Target: UPF0235 protein G4N95_07930, from Anaerolineae bacterium.

Target sequence: MIRKKHPFTKGEKGAALAIRLIPRASKNEIVKVMDDGTVRIRITAPPVEGKANRALIKYLSKILDVSQSKIEIVAGKKSKNKLISIIGLNSRTVQKMILDKISRDSS

Starting binder, an 81-residue minibinder: QEEEEEERRMYEEFMEELKEKAKKFKEMAKQSKDPEERRRLRRKSEFYKRMYEKLEKKLKRGRIHMLDQQDVHISVFSIYQ

Predicted complex (target, then binder):
């Protein structure tokens, strides 16, 4: 039987990502990297009862191609500014994937 | 100007939340009688503490600035996980 893995497996890579969440948007998208390095992300879900947070995690899971269980909002759950931990990817890879997504959406 | 001050406050709020989580899990570990649960709670506490320390270093060194094109994200590596 498959057991849920511990989130902090020894030797596993991880990254932290600061984002600014815009809920109730017309579509899910990564808008841009702001001057302070925060990534502006639009999510269609409303900002009620954790719906926007769950949708954000689902969206990041899709964009970064990692399980939702590897993504956690570690700070700012009740704020538009959120700090996200991502297990299984280093920061260079996360940055590359986000910048690639922005590039594809703008072309 | 004011944008740099607001950015600093955002990271300080993150750091405060991480510190509180580290304390919470450390305290929960002290109260747990189950060795496996105690170990898991300690690992969670250390995870949040390590993230706090990384943010603190970045903030104190002023490495959170726009001129470094590859430093637009906060990075955390878990080498003890």
């Amino acid at each position: 039987m498959i057991r849920k893995k511990h989130p902090f497996t020894k030797g596993e890579k991880g990254a932290a990502l600061a984002i600014r969440l815009i809920p109730r948007a017309s579509k899910n998208e990564i808008v841009k990297v702001m001057d302070d390095g925060t990534v502006r992300i639009r999510i269609t879900a409303p900002p009620v009862e954790g719906k926007a947070n769950r949708a954000l995690i689902k969206y990041l899971s899709k964009i970064l191609d990692v399980s939702q269980s590897k993504i956690e909002i570690v700070a700012g759950k009740k704020s538009k500014n959120k700090l996200i931990s991502i297990i299984g990817l280093n920061s260079r890879t996360v940055q590359k994937m986000i910048l690639d997504k922005i590039s594809r959406d703008s072309s | 100007q004011e944008e740099e001050e607001e950015e600093r406050r955002m990271y300080e709020e993150f750091m405060e939340e991480l510190k509180e989580k580290a304390k919470k899990f450390k305290e929960m570990a002290k109260q747990s009688k189950d060795p496996e649960e105690r170990r898991r709670l300690r690992r969670k506490s250390e995870f949040y503490k390590r993230m706090y320390e990384k943010l603190e270093k970045k903030l104190k060194r002023g490495r959170i600035h726009m001129l470094d094109q590859q430093d637009v994200h906060i990075s955390v590596f878990s080498i003890y996980q």

The structures and binding effects here are all computed estimates, and only experiments could confirm them.

The first mutant is Y11A + E17K + L18M. It is likely to bind the target far less avidly than the parent, here the starting binder. All three substitutions sit on the binder's first helix. In the parent, Glu17 lies against the target's Ala75 and its side chain hydrogen-bonds to the backbone of Gly76, Leu18 packs on the target's Val74, and Tyr11 makes only light contact. The mutant gives no trustworthy modelled pose, so its new contacts cannot be read. Reversing the charge at position 17 may cost the Gly76 bond, but the three changes are not separated. The parent stays.

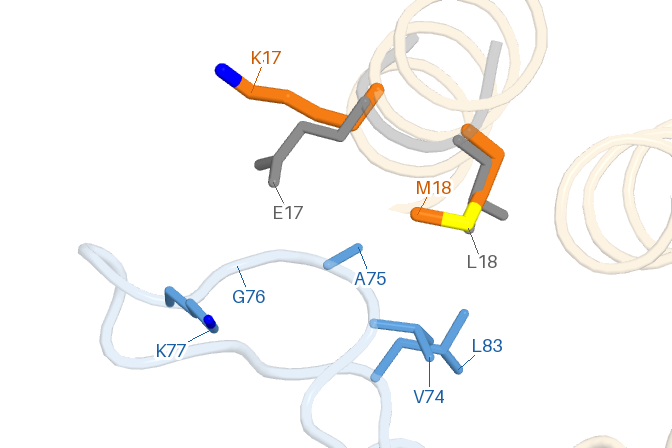
Close-up of E17K and L18M, with the variant laid onto the earlier design's pose: old side chains gray, new ones orange, and target residues Val74, Ala75, Gly76, Lys77 and Leu83 blue. Only one of the repeated predictions is pictured each time, with dashes for its possible hydrogen bonds; only those that persist from model to model count as bonds in the text.

The next mutant is R40Y + Q70N + F77I. In this binder, the trio is predicted to leave binding about unchanged. Position 40 is on the second helix, 70 in the following loop and 77 on the binder's strand. Tyr40 only grazes the target's Lys4 and His6, where Arg40 has no steady contact, and Asn70 loses a faint touch on Gln95. Ile77 pairs backbone to backbone with the target's Ala16 and packs on it, while the binder's Val76 gives up its own packing there. One contact probably offsets the other. The parent stays.

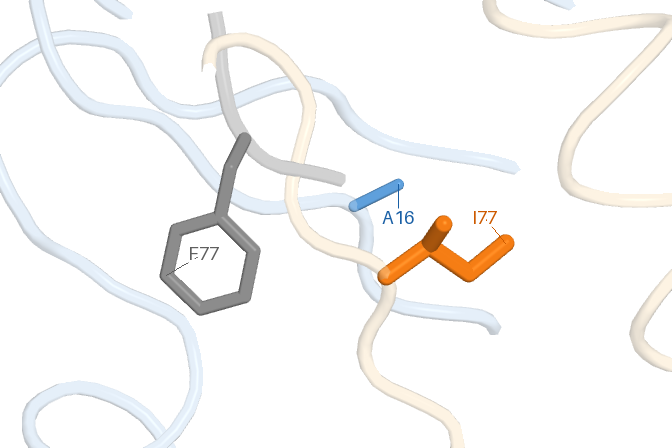
Close-up of F77I, with the old binder laid onto the new pose, beside the target's Ala16.

E17V + I74Q pairs a helix substitution with one on the strand. All told, this mutant is predicted to bind the target much more weakly. Glu17 again starts with its Gly76 hydrogen bond and Ala75 packing, while the binder's Ile74 lightly touches the target's Leu17. No reliable pose emerges for the mutant. Valine's side chain cannot hydrogen-bond, which may matter at position 17, though I74Q could also be responsible. The parent stays.

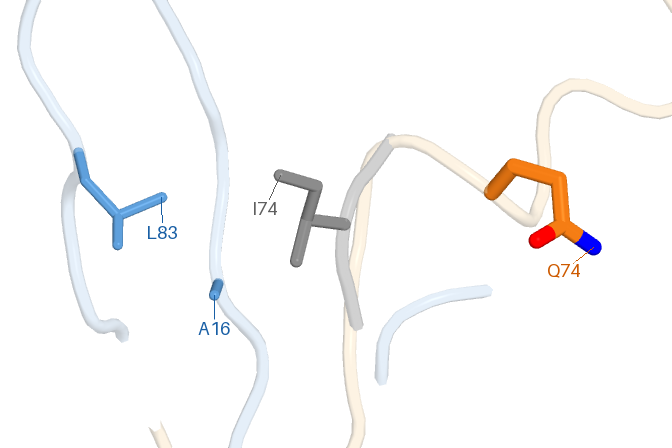
Close-up of I74Q, with the variant laid onto the earlier design's pose, beside target residues Ala16 and Leu83.

F14V + E17Q + I74M follows. Introduced into the binder, these substitutions give a predicted affinity that is badly compromised. Phe14, on the first helix, packs on the target's Ala75, Asn81, Lys82 and Leu83 in the parent; Glu17 and Ile74 are as before. The model again offers no dependable pose. Valine is much smaller than phenylalanine and probably fills less of that four-residue patch, but the mutant does not isolate this effect. The parent stays.

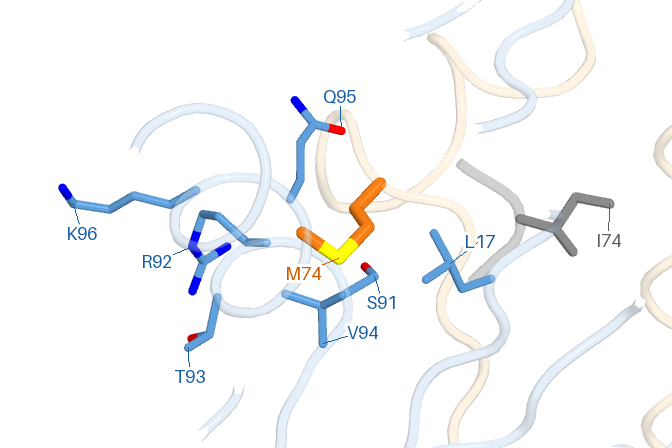
Close-up of I74M, with the variant laid onto the earlier design's pose, beside target residues Leu17, Ser91, Arg92, Thr93, Val94, Gln95 and Lys96.

Next comes K44S + F77N, one substitution on the second helix and one on the strand. Following them, the binder–target complex shows severely impaired predicted binding. Lys44 has no steady target contact in the parent, and Phe77 only brushes the target's Gly14 and Ser91. These modest contacts do not explain so large a loss, and without a credible pose for the mutant the cause stays open. The parent stays.

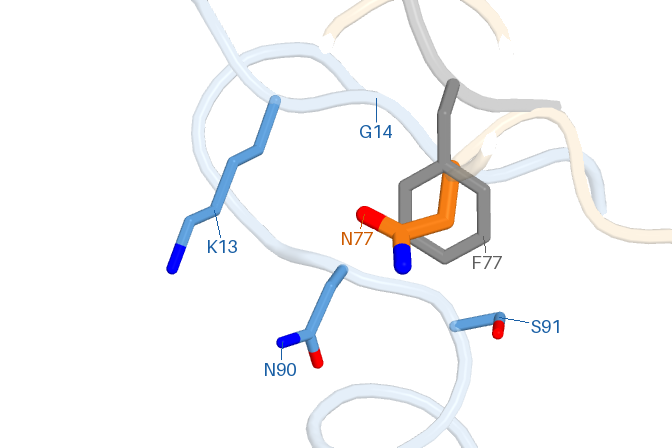
Close-up of F77N beside target residues Lys13, Gly14, Asn90 and Ser91.

The mutant L18H + K21E + I74V is likely to bind the target far less avidly than the parent. Leu18 and Lys21 are neighbors on the first helix: the leucine packs on the target's Val74, and the lysine side chain hydrogen-bonds to that residue's backbone. Ile74 is the strand residue with the light touch on Leu17. The pose is not reliable enough to show what replaces these contacts. K21E swaps a positive side chain for a negative one, which may break the bond to Val74, but L18H and I74V arrive with it. The parent stays.

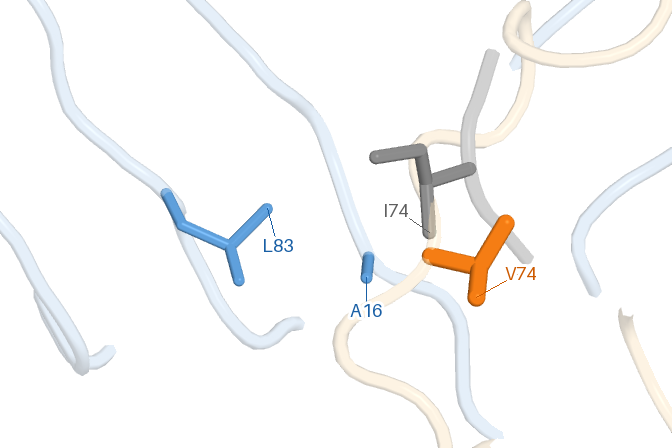
Close-up of I74V beside target residues Ala16 and Leu83.

F14I + V72Y changes the first helix and the loop before the strand. In this binder, the pair is predicted to reduce binding greatly. Ile14 keeps the target's Asn81, Lys82 and Leu83 but loses Ala75. Tyr72 leaves Val33 and only skims Leu99. The binder's Glu6 gains a salt bridge with Lys80, yet Tyr48 loses its hydrogen bond to the target's Glu72 and Val76 its packing on Ala16. The smaller side chain at 14 probably covers less surface, though V72Y may share the blame. The parent stays.

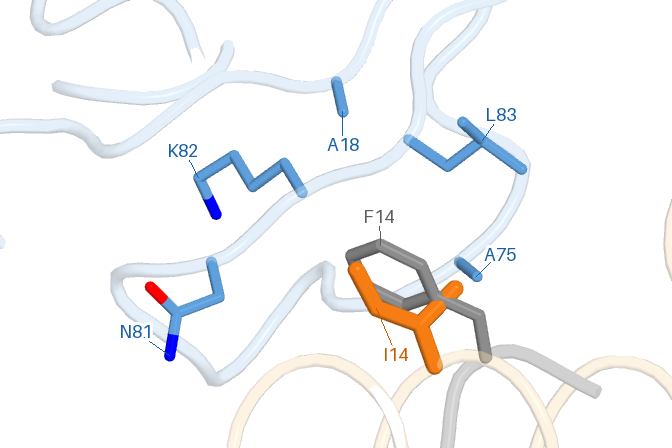
Close-up of F14I beside target residues Ala18, Ala75, Asn81, Lys82 and Leu83.

K44R + I74V combines the second helix and the strand. All told, this mutant is predicted to bind the target more strongly. Arg44 forms a salt bridge with the target's Glu72, where Lys44 has no steady contact. Val74 packs on Val33, Gln95 and Leu99, and its backbone hydrogen-bonds to Gln95, where Ile74 only touches Leu17. The binder's Val76 loses its packing on Ala16. The new pairing of opposite charges likely helps, but its share cannot be split from that of Val74. This mutant becomes the parent.

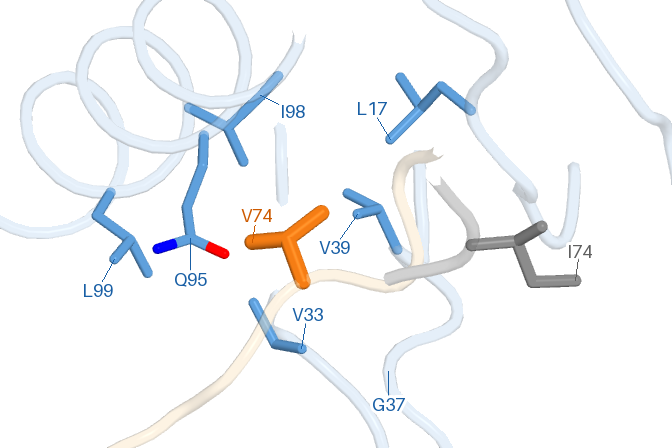
Close-up of I74V, with the old binder laid onto the new pose, beside target residues Leu17, Val33, Gly37, Val39, Gln95, Ile98 and Leu99.

On this new parent comes E7D + Y48H + F77T. Introduced together, the substitutions give a predicted affinity that is badly compromised. Asp7, on the first helix, still lies against the target's Asp36 with its like charge. His48, on the second helix, loses the tyrosine's hydrogen bond to Glu72 and most of its packing on Val74. Thr77 keeps the backbone pairing with Ala16 but not the side-chain packing. Threonine is smaller and more polar than phenylalanine, which may weaken the strand's hold; the histidine may matter as much. The parent stays.

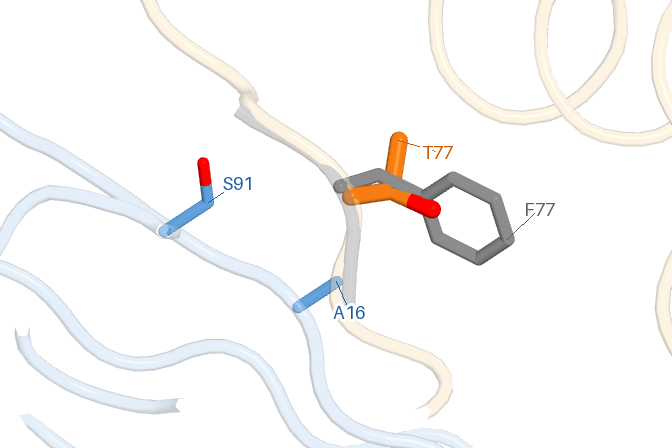
Close-up of F77T beside target residues Ala16 and Ser91.

L18M + M51E affects both helices. Following it, the binder–target complex shows severely impaired predicted binding. Leu18 packs on the target's Val74, and Met51 on Val74 and Leu83. No trusted pose is available for the mutant. Glutamate puts a charge where methionine meets greasy side chains, a likely penalty, though L18M is not ruled out. The parent stays.

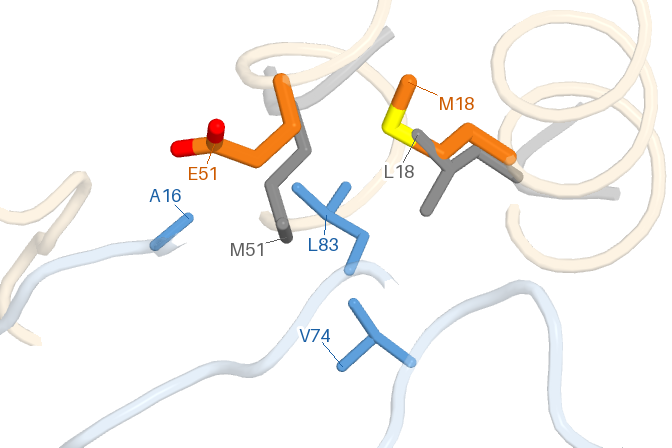
Close-up of M51E and L18M, with the variant laid onto the earlier design's pose, beside target residues Ala16, Val74 and Leu83.

The mutant F14W + R40Y + V76D is likely to bind the target more avidly than the parent. Trp14 keeps all of Phe14's contacts, adds Ala18, and hydrogen-bonds through its side chain to the backbone of Asn81. Tyr40 packs on the target's Phe8. On the strand, Asp76 gives up Val76's packing on Leu17, Val94 and Gln95 but hydrogen-bonds to both the backbone and side chain of Ser91. The whole pose shifts, and the binder's Val74 loses Val33, Gln95 and Leu99. Tryptophan's larger aromatic surface probably contributes, but the three substitutions are not separated. This mutant becomes the parent.

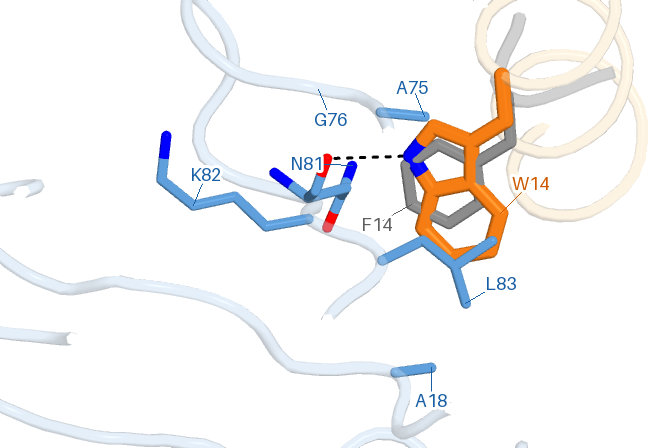
Close-up of F14W beside target residues Ala18, Ala75, Gly76, Asn81, Lys82 and Leu83.

E7K + F77A is next. In this binder, the pair is predicted to reduce binding greatly. Lys7 gains a salt bridge with the target's Asp36, replacing a clash of like charges. In the shifted pose, Phe77 pairs with Gly14 and packs on Gly14, Ala15, Ser85 and Ile87; Ala77 keeps the pairing but loses Ser85 and Ile87. The small alanine probably leaves too little packing for the new salt bridge to offset, though neither change is tested alone. The parent stays.

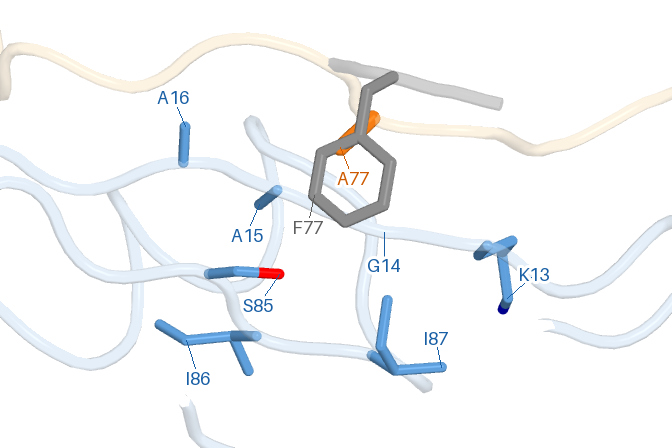
Close-up of F77A beside target residues Lys13, Gly14, Ala15, Ala16, Ser85, Ile86 and Ile87.

Y40W + I79L + Q81E spans the second helix, the strand and the tail. All told, this mutant is predicted to bind the target much more weakly. Trp40 trades the target's Phe8 for His6. Leu79 keeps Glu12 and Ile87 but loses its packing on Phe8 and its backbone pairing with Gly11. Glu81 loses a faint touch on Lys10. The weakened strand contact at 79 may be the main cost, but the mutant cannot prove it. The parent stays.

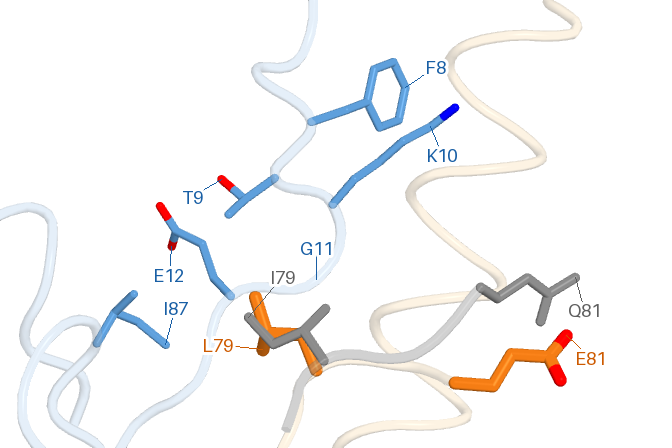
Close-up of I79L and Q81E beside target residues Phe8, Thr9, Lys10, Gly11, Glu12 and Ile87.

Y48F + H73L + S75F changes the second helix, the loop before the strand and the strand itself. Introduced into the binder, the trio gives a predicted affinity that is improved. Phe48 loses the hydrogen bond to the target's Glu72 but still packs on Val74. Leu73 keeps His73's backbone pairing and packing with Ala18 and Gly37. Phe75 keeps Ser75's backbone pairing with Ala16 and adds packing on Ala16 and Leu83. That extra nonpolar contact likely helps, though the credit belongs to the set. This mutant becomes the parent.

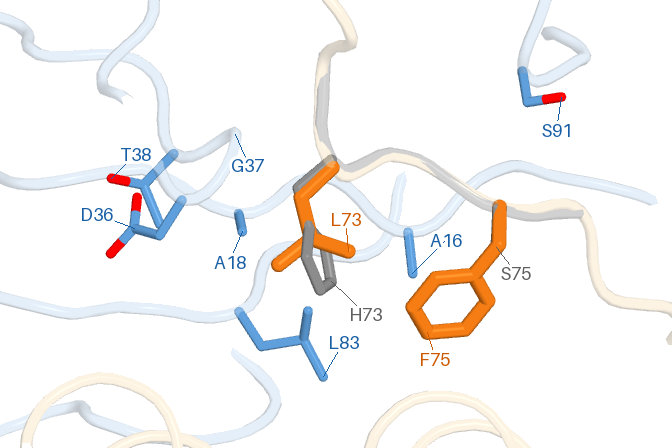
Close-up of H73L and S75F beside target residues Ala16, Ala18, Asp36, Gly37, Thr38, Leu83 and Ser91.

E7V + L41Y puts one substitution on each helix. Following it, the binder–target complex shows predicted binding that is about unchanged. Val7 still packs on the target's Asp36, as Glu7 does. Tyr41 loses Leu41's packing on Ile2. Removing a negative charge beside Asp36 may balance that loss. The parent stays.

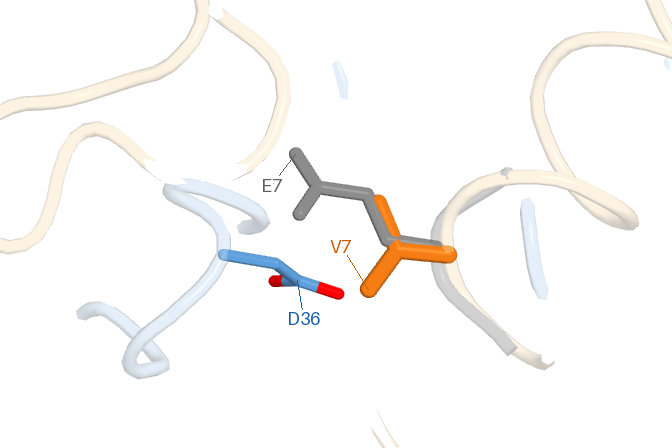
Close-up of E7V beside the target's Asp36.

The mutant Y40W + F75S is likely to bind the target far less avidly than the parent. Trp40 keeps Ile2 and adds His6 and Phe8. Ser75, however, loses both the packing on Ala16 and Leu83 and the backbone pairing with Ala16, leaving only light touches. Small, polar serine probably cannot replace phenylalanine's nonpolar contact, although Y40W is present too. The parent stays.

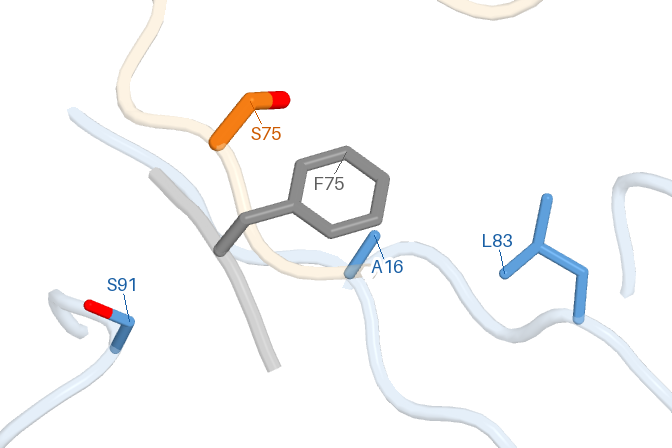
Close-up of F75S beside target residues Ala16, Leu83 and Ser91.

The best design is therefore the Y48F + H73L + S75F mutant, which also carries K44R, I74V, F14W, R40Y and V76D. It is predicted to bind far better than the starting binder.

Final binder: QEEEEEERRMYEEWMEELKEKAKKFKEMAKQSKDPEERRYLRRRSEFFKRMYEKLEKKLKRGRIHMLDQQDVLVFDFSIYQ

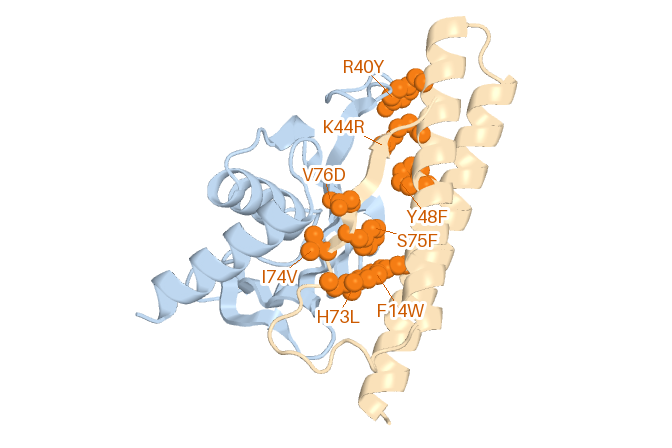
The whole final complex, with the target pale blue, the binder pale orange, and the side chains that differ from the start shown as orange spheres.

The predictions favor a binder that grips this target with one face of its first helix, supports it with the second, and pairs its strand with the target's edge.

On the first helix, position 14 favors a large aromatic: tryptophan appears in a stronger mutant, valine and isoleucine only in far weaker ones. Glu17 and Lys21 are best kept for their side-chain bonds to the target's backbone, and Leu18 for its packing; every replacement tried there comes in a far weaker mutant, always with company. Position 7 seems more forgiving, since valine is tolerated.

On the second helix, arginine at 44 suits the target's Glu72, and 48 can be phenylalanine without the tyrosine's hydrogen bond. Position 51 looks best nonpolar. Tyrosine is acceptable at 40, whereas tryptophan appears only in far weaker mutants.

On the strand and the loop before it, the predictions favor leucine at 73, valine at 74, phenylalanine at 75 and aspartate at 76, facing Ser91. Position 77 favors a bulky nonpolar side chain: isoleucine is tolerated early on, while asparagine, threonine and alanine all accompany large losses. Ile79 is best left alone.

What to avoid, then, is shrinking the residues that pack, placing charge or polarity against the target's nonpolar patches, and trading away side chains that bond to its backbone. Most of these substitutions were tried in groups, so each lesson is a lead to test singly.